# Fitting a minibinder to an HNH endonuclease

Our starting design is a 65-residue minibinder that lays two helices against an HNH endonuclease from Pseudomonadota.

Here is the target: MPDKIKAVKAARARAFRIQAGHCCYCGWPMWLDNPSAFAARYNLSRREAAWFQRTAEHCIAKCEGGTNRAENIRAACRFCNQRRHRRATVPDAKAYACLVRNRMLKGGWHSPALFKRMPVPYFSW

And here is the starting binder: DKETKILILIFKIYNKLQKQQEKAKKKDDDEKADFFQEMKKSFPSQYESFRKKINSKKSKKKKKK

The two are predicted to dock like this:
């Protein structure tokens, strides 16, 4: 548990810094360990804030041979991570990023109401 | 609604400038990349300013009941 998770946590922390704290897919901020502060900052309910929990995102999924190395790990919010990995075939990470970005640009993906509460999406890719 | 559409328009322009900056970086065109960086710099603050204006209107409407 600690040793394998420790490597993934380190890669995730590195990715998070490179991404300026924003999800690699939707471009919105994420929280690490204080959902209440995040909810207050962006005027969100706790349920809304929960979707922005930072996760480790394997660009190549582990079931497809993806590694825990830093080059394969990005930081993604729980919402985007869950939706990518709940499909029978996990979509390619770059293609998925394009899909999410295009839907955000049309005012979708997340609830449209969140655009009035969250900052302009920032795409680090 | 109209307010969200304006926010999305600001976001679209910001994203287009970022795409143009990335294309310039790929071509190793530093002058063009710097131009797009300068152009896009103000868009996060424009987005915030408009969003705050929207939220200020909501507060005033909530008082008029």
């Amino acid at each position: 548990m600690p040793d394998k998770i420790k490597a993934v946590k380190a890669a995730r922390a590195r990715a998070f810094r490179i991404q300026a704290g924003h999800c690699c897919y939707c471009g919105w901020p994420m929280w690490l360990d204080n959902p209440s502060a995040f909810a207050a900052r962006y005027n969100l309910s706790r349920r809304e804030a929960a979707w922005f929990q930072r996760t480790a995102e394997h660009c190549i999924a582990k079931c497809e041979g993806g590694t825990n190395r830093a080059e394969n790990i990005r930081a993604a919010c729980r919402f985007c991570n869950q939706r990518r990995h709940r499909r029978a075939t996990v979509p390619d990470a770059k293609a998925y990023a394009c899909l999410v970005r295009n839907r955000m640009l049309k005012g979708g993906w997340h609830s449209p109401a969140l655009f009035k509460r969250m900052p302009v999406p920032y795409f680090s890719w | 609604d109209k307010e969200t559409k304006i926010l999305i328009l600001i976001f679209k322009i910001y994203n287009k400038l970022q795409k143009q900056q990335e294309k310039a970086k790929k071509k190793d065109d530093d002058e063009k990349a710097d131009f797009f960086q300068e152009m896009k710099k103000s868009f996060p603050s424009q987005y915030e300013s408009f969003r705050k204006k929207i939220n200020s209107k909501k507060s005033k409407k909530k008082k008029k009941k």

On the binder's first helix, Phe11 sits among the target's Met104, Leu105, Phe115, Val120, Pro121 and Phe123. On the second, Tyr47 and Arg51 hydrogen-bond to the target's backbone. The binder's Asp1 and Glu3 form salt bridges with the target's Lys116. All structures and binding effects here are model predictions, and experiments could tell a different story.

## 1. Position 18

We begin with Q18H. The binder's Gln18 hydrogen-bonds to the backbone of the target's Phe123.

This replacement is predicted to strengthen binding, so we keep it. His18 rests against Phe123, and its ring may suit that aromatic neighbour better than a flexible amide does. Further along, the binder's Thr4 and Leu7 gain contact with the target's Phe115.

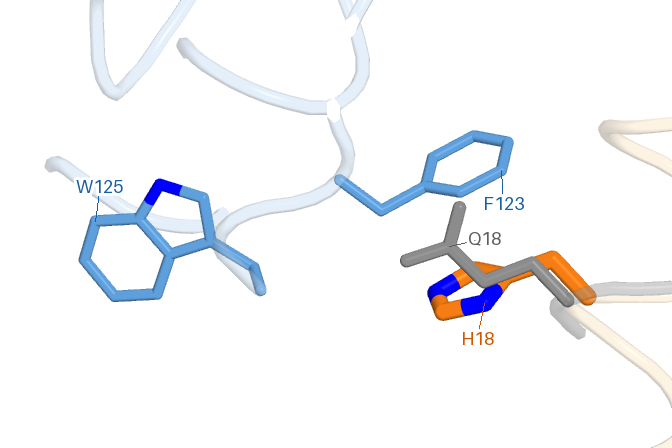
Q18H beside the target's Phe123 and Trp125, with the old side chain gray, the new one orange and target residues blue. Each close-up shows one of several predicted models, with close polar atoms joined by dashes; the text follows the consensus of the predictions, so the two can differ.

## 2. Positions 4 and 37

Next come T4I and Q37H. The binder's Thr4 touches the target's Pro112 and Phe115, while Gln37 has no regular partner.

Predicted binding hardly moves, and we keep neither. Ile4 extends to the target's Lys116 and His37 stays unengaged, but the binder's Ile8 loses the target's Leu105. Perhaps gain and loss cancel.

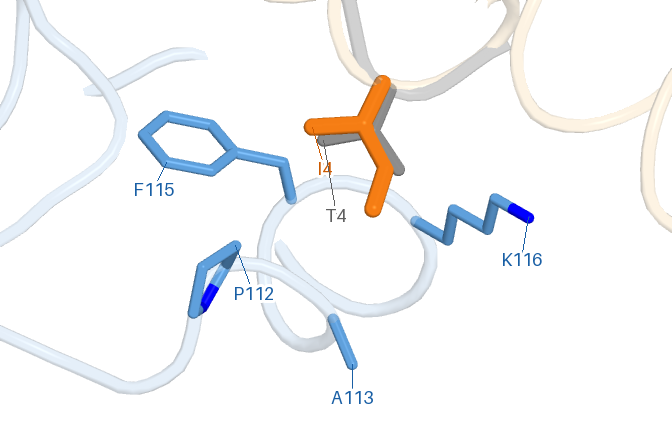
T4I with the target's Pro112, Ala113, Phe115 and Lys116.

## 3. Position 7

Now consider L7A. The binder's Leu7 lies against the target's Phe115 and Lys116.

This variant is expected to be a far weaker binder. Alanine still reaches both residues, but the Glu3 salt bridge disappears and the binder's Thr4 and Ile8 each lose a partner. Leucine's bulk probably fills a space that keeps this end of the helix seated.

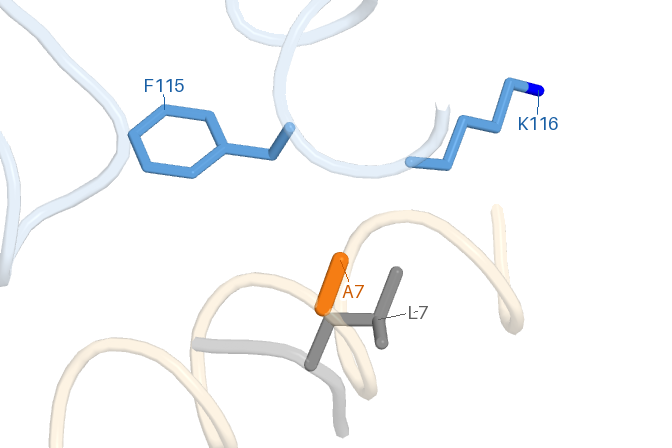
L7A beside the target's Phe115 and Lys116.

## 4. Positions 22, 44, 51 and 58

This round combines E22Q, P44Q, R51Q and K58D. The binder's Pro44 touches the target's Val120. Arg51 lies along the target's Lys116 and Arg117, hydrogen-bonding to the Lys116 backbone. Glu22 and Lys58 have no lasting contacts.

Together they are predicted to strengthen binding, and all four enter the best design so far. Gln51 hydrogen-bonds to the backbone of the target's Phe115 and Met118, Gln22 reaches the target's Trp125, and Gln44 stays on Val120. Removing positive charge near a basic patch may help, as may removing a proline from a helix, but we cannot credit any one replacement.

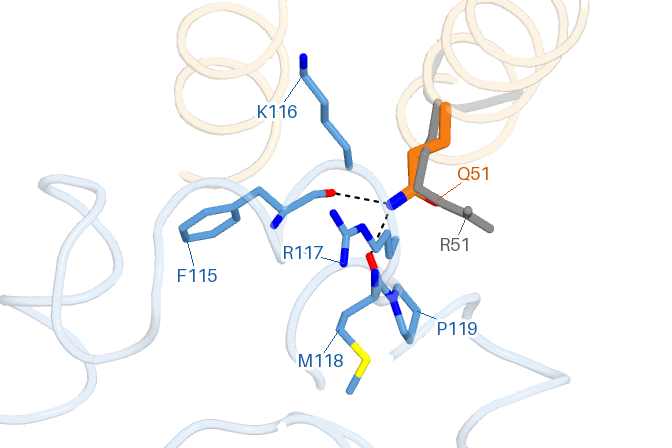
R51Q with the target's stretch from Phe115 to Pro119.

## 5. Positions 8 and 44

Here we have I8L and Q44Y. The binder's Ile8 meets the target's Gly107 and Phe115, and Gln44 meets Val120.

The pair is predicted to weaken binding and is dropped. Both new side chains keep the same partners, yet the binder's Thr4 comes away from the target's Pro112 and Phe115. Leucine's different branching might nudge the helix, though the tyrosine could also be responsible.

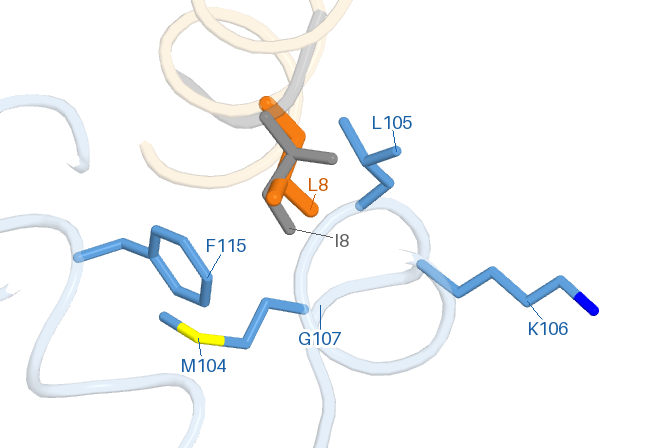
I8L near the target's Leu105, Gly107 and Phe115.

## 6. Positions 7, 11, 12 and 44

Take L7F, F11H, K12I and Q44R together. The binder's Leu7 covers the target's Phe115 and Lys116, Phe11 occupies the hydrophobic patch, Lys12 touches Leu105, and Gln44 touches Val120.

We expect a much weaker binder, and its placement is too uncertain for us to read contacts. A polar histidine in the greasy patch and a bulkier ring at position 7 are plausible causes, but neither is tested alone.

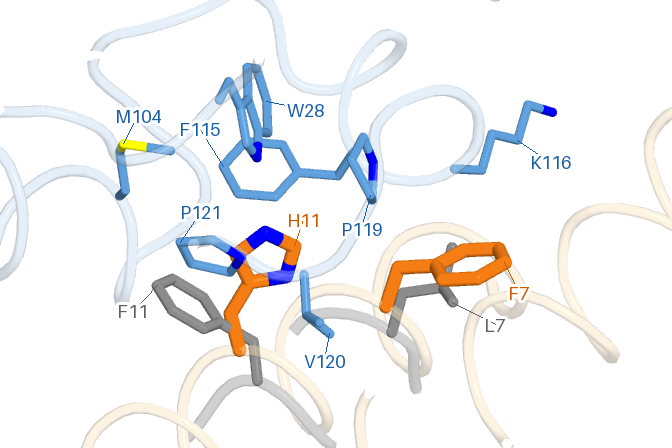
F11H and L7F among target residues including Met104, Phe115, Lys116 and Val120.

## 7. Position 7

What about L7R, which also replaces the binder's leucine against the target's Phe115 and Lys116?

It is predicted to weaken binding sharply. Arg7 keeps both neighbours and even hydrogen-bonds to their backbone, but the Glu3 salt bridge and the binder's Thr4 contacts are lost. A long, positive side chain probably fits poorly beside Lys116. Taken with alanine, this suggests that the site prefers a medium-sized, nonpolar residue.

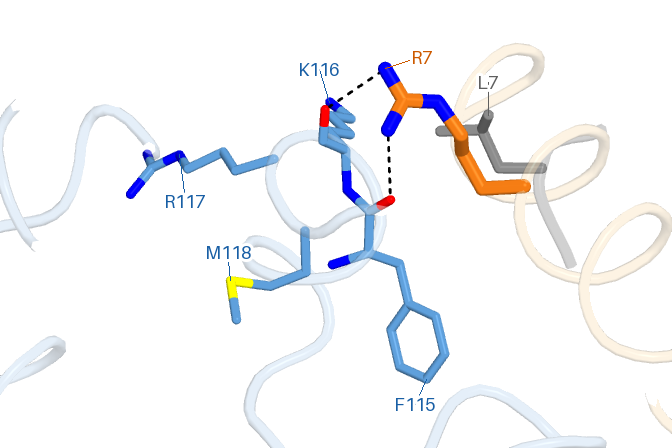
L7R with the target's Phe115, Lys116, Arg117 and Met118.

## 8. Position 11

F11Y adds a hydroxyl to the binder's ring that sits among the target's Met104, Leu105, Phe115, Val120, Pro121 and Phe123.

The prediction is essentially unchanged, so phenylalanine stays. Tyr11 loses Phe115 and Phe123 while holding the rest. Keeping a large aromatic ring apparently preserves enough of the fit.

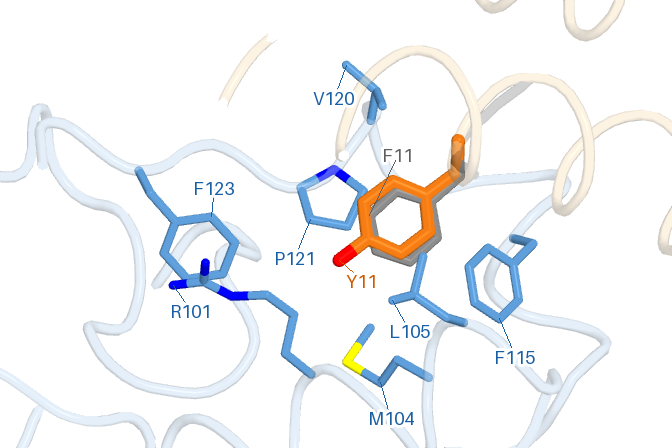
F11Y among target residues including Met104, Leu105, Phe115, Val120 and Phe123.

## 9. Positions 4 and 37

T4I and Q37H return, now on top of the round 4 replacements. The binder's Thr4 again touches the target's Pro112 and Phe115, and Gln37 is free.

This time we expect a stronger binder, and both are carried forward. Ile4 lies against the target's Pro112 and Lys116, whose hydrocarbon portions plausibly suit it, while His37 remains unengaged. The binder's His18 now touches the target's Tyr122 and hydrogen-bonds to the Phe123 backbone, and Asn15 gains contact with Phe123. The contrast with round 2 suggests that the surrounding sequence matters.

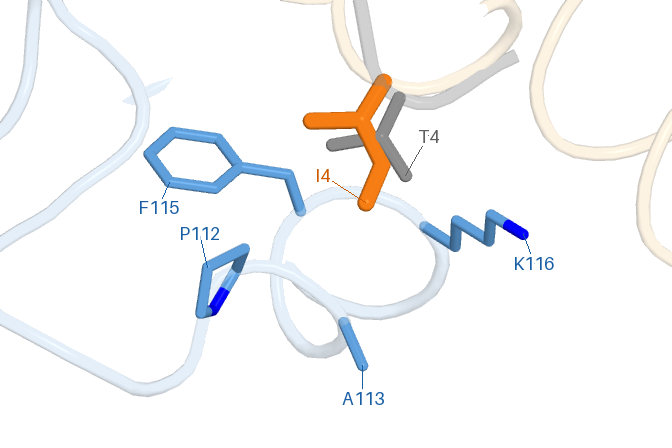
T4I beside the target's Pro112, Ala113, Phe115 and Lys116.

## 10. Positions 14, 15, 40 and 47

We turn to Y14H, N15D, K40D and Y47N. The binder's Tyr14 touches the target's Val120, Asn15 touches Leu105 and Phe123, and Lys40 has no stable partner. Tyr47 covers the target's Pro119 and Val120 and hydrogen-bonds to the Phe115 backbone.

The set is predicted to weaken binding greatly. Asn47 retains only Val120, and the binder's Phe11 loses the target's Met104, Leu105 and Phe123. New salt bridges form, from the binder's Asp15 to the target's Arg101 and from Asp58 to Lys116, but they seem unable to repay the lost packing.

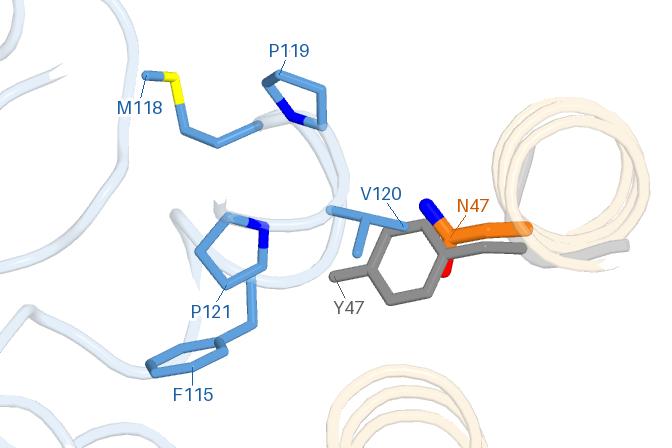
Y47N with the target's Phe115, Met118, Pro119, Val120 and Pro121.

## 11. Positions 4, 7, 12 and 54

The replacements here are I4Y, L7T, K12W and I54Q. The binder's Ile4, Leu7 and Ile54 all flank the target's Lys116, and Lys12 touches Leu105.

A far weaker binder is expected, with no reliable arrangement on the target. Disturbing the nonpolar side chains around Lys116 may be the cause. That would agree with the other Leu7 variants, although blame cannot be assigned individually.

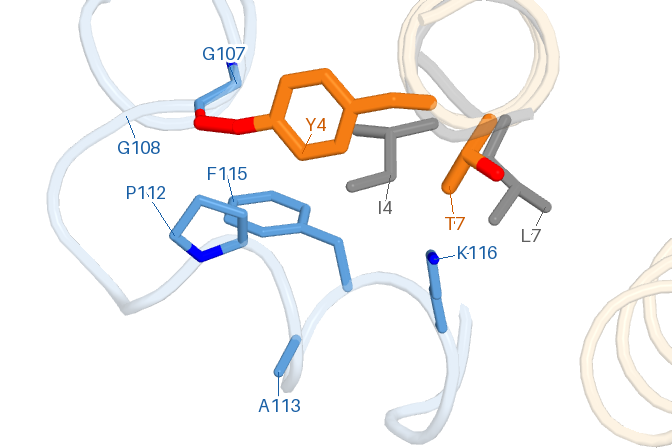
I4Y and L7T near target residues including Pro112, Phe115 and Lys116.

## 12. Positions 11, 15, 51 and 55

Now we look at F11V, N15Q, Q51G and N55R. The binder's Phe11 fills the hydrophobic patch, and Asn15 touches the target's Leu105 and Phe123. Gln51 bonds to the backbone of the target's Phe115 and Met118, while Asn55 only grazes Lys116.

This combination is predicted to weaken binding. Val11 no longer reaches the target's Met104, Val120 or Phe123, and Gly51 gives up the hydrogen bonds. Gln15 finds the target's Arg101 and Arg55 bonds to the Lys116 backbone, but these gains probably fall short of what the smaller side chains surrender.

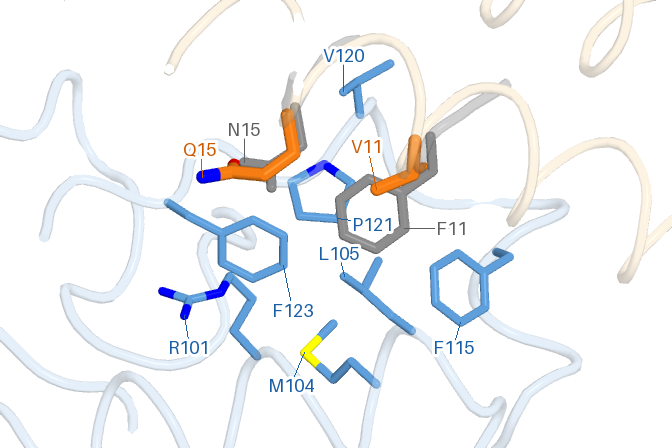
F11V and N15Q among target residues including Arg101, Met104, Leu105 and Phe123.

## 13. Position 31

E31K reverses the charge of the binder's Glu31, which has no persistent contact with the target.

Predicted binding stays level, and glutamate remains. Lys31 finds no partner either, so this charge is probably too remote to matter.

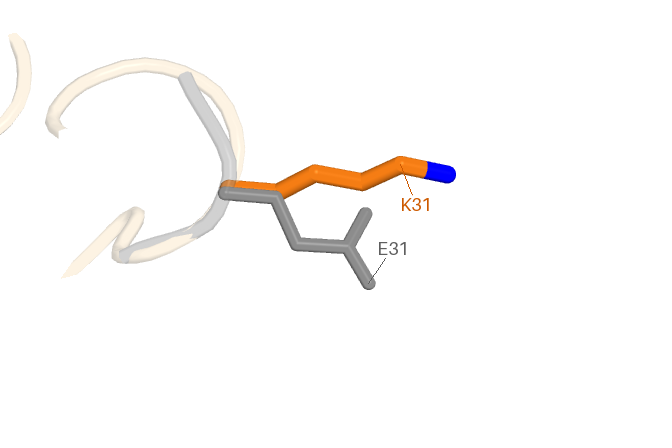
E31K, with no target residue near enough to be drawn.

## 14. Positions 12 and 34

This round pairs K12R with D34E. The binder's Lys12 leans on the target's Leu105, and Asp34 is unengaged.

We expect a comparable binder and keep neither replacement. Arg12 holds the contact and adds a hydrogen bond to the Leu105 backbone, while Glu34 stays free. That bond may gain little because water competes for the same groups.

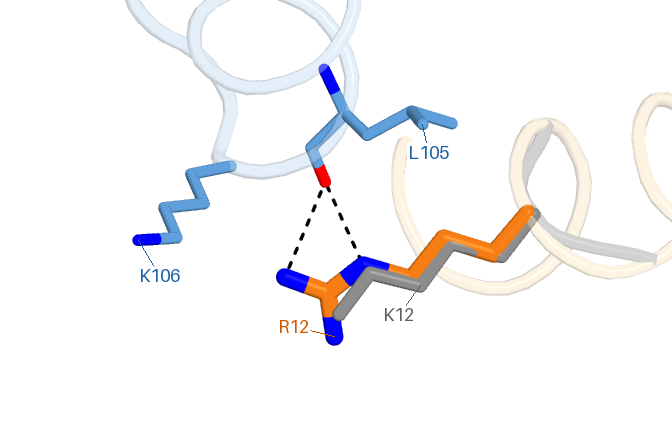
K12R beside the target's Leu105 and Lys106.

## 15. Positions 1, 8, 11 and 47

Consider D1T, I8F, F11Y and Y47F. The binder's Asp1 pairs with the target's Lys116, Ile8 meets Gly107 and Phe115, Phe11 sits in its patch, and Tyr47 bonds to the Phe115 backbone.

They are predicted to weaken binding severely, and no trustworthy complex emerges. Since F11Y alone was tolerated, suspicion falls on the others or on the combination. Thr1 lacks the charge, Phe47 lacks the hydroxyl, and Phe8 may crowd the target.

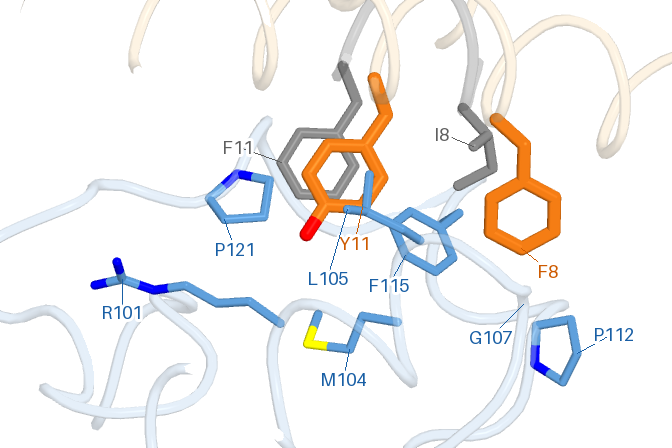
F11Y and I8F near target residues including Met104, Leu105, Gly107 and Phe115.

## 16. Position 12

Here K12R comes alone, replacing the binder's lysine against the target's Leu105.

Again the prediction shows no real change, and lysine stays. The same backbone hydrogen bond appears, so round 14 was probably not hiding a benefit behind D34E.

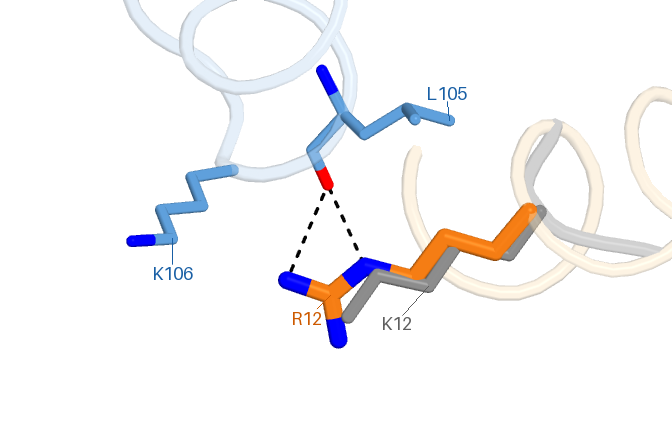
K12R with the target's Leu105 and Lys106.

## What this target wants

The best design overall comes from round 9 and carries T4I, Q18H, E22Q, Q37H, P44Q, R51Q and K58D. It is expected to be a far stronger binder than the start, and its interface is modelled with confidence.

Its sequence is: DKEIKILILIFKIYNKLHKQQQKAKKKDDDEKADFFHEMKKSFQSQYESFQKKINSKDSKKKKKK

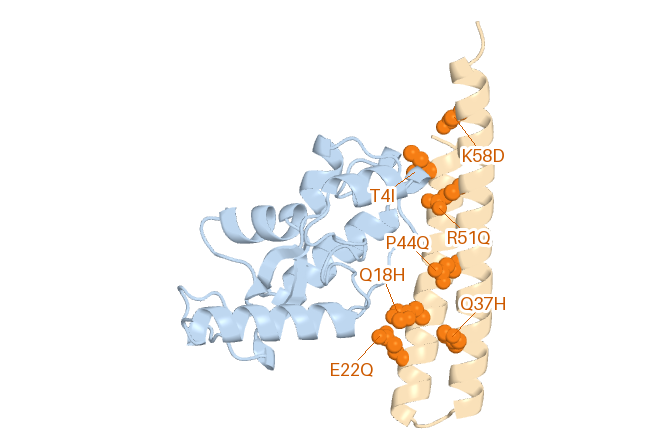
The whole final complex, with the target pale blue, the binder pale orange and side chains that differ from the start as orange spheres.

The predictions favor a nonpolar core on the binder's first helix. That means leucine at position 7 against the target's Phe115 and Lys116, and a large aromatic ring at 11 in the patch around Met104, Leu105 and Val120. Isoleucines at 4, 8 and 54 and tyrosine at 14 extend the packing, though their individual contributions are less certain.

Around that core, the favored design reaches the target's backbone through His18, Tyr47 and Gln51, and pairs Asp1 and Glu3 with the target's Lys116. Of these, only His18 is supported by a replacement made alone. Positions 12 and 31 accept either residue tried.

Above all, the predictions argue against shrinking or charging Leu7. They also discourage combinations that strip bulk from Phe11 or Tyr47, even when a new salt bridge or hydrogen bond appears in exchange.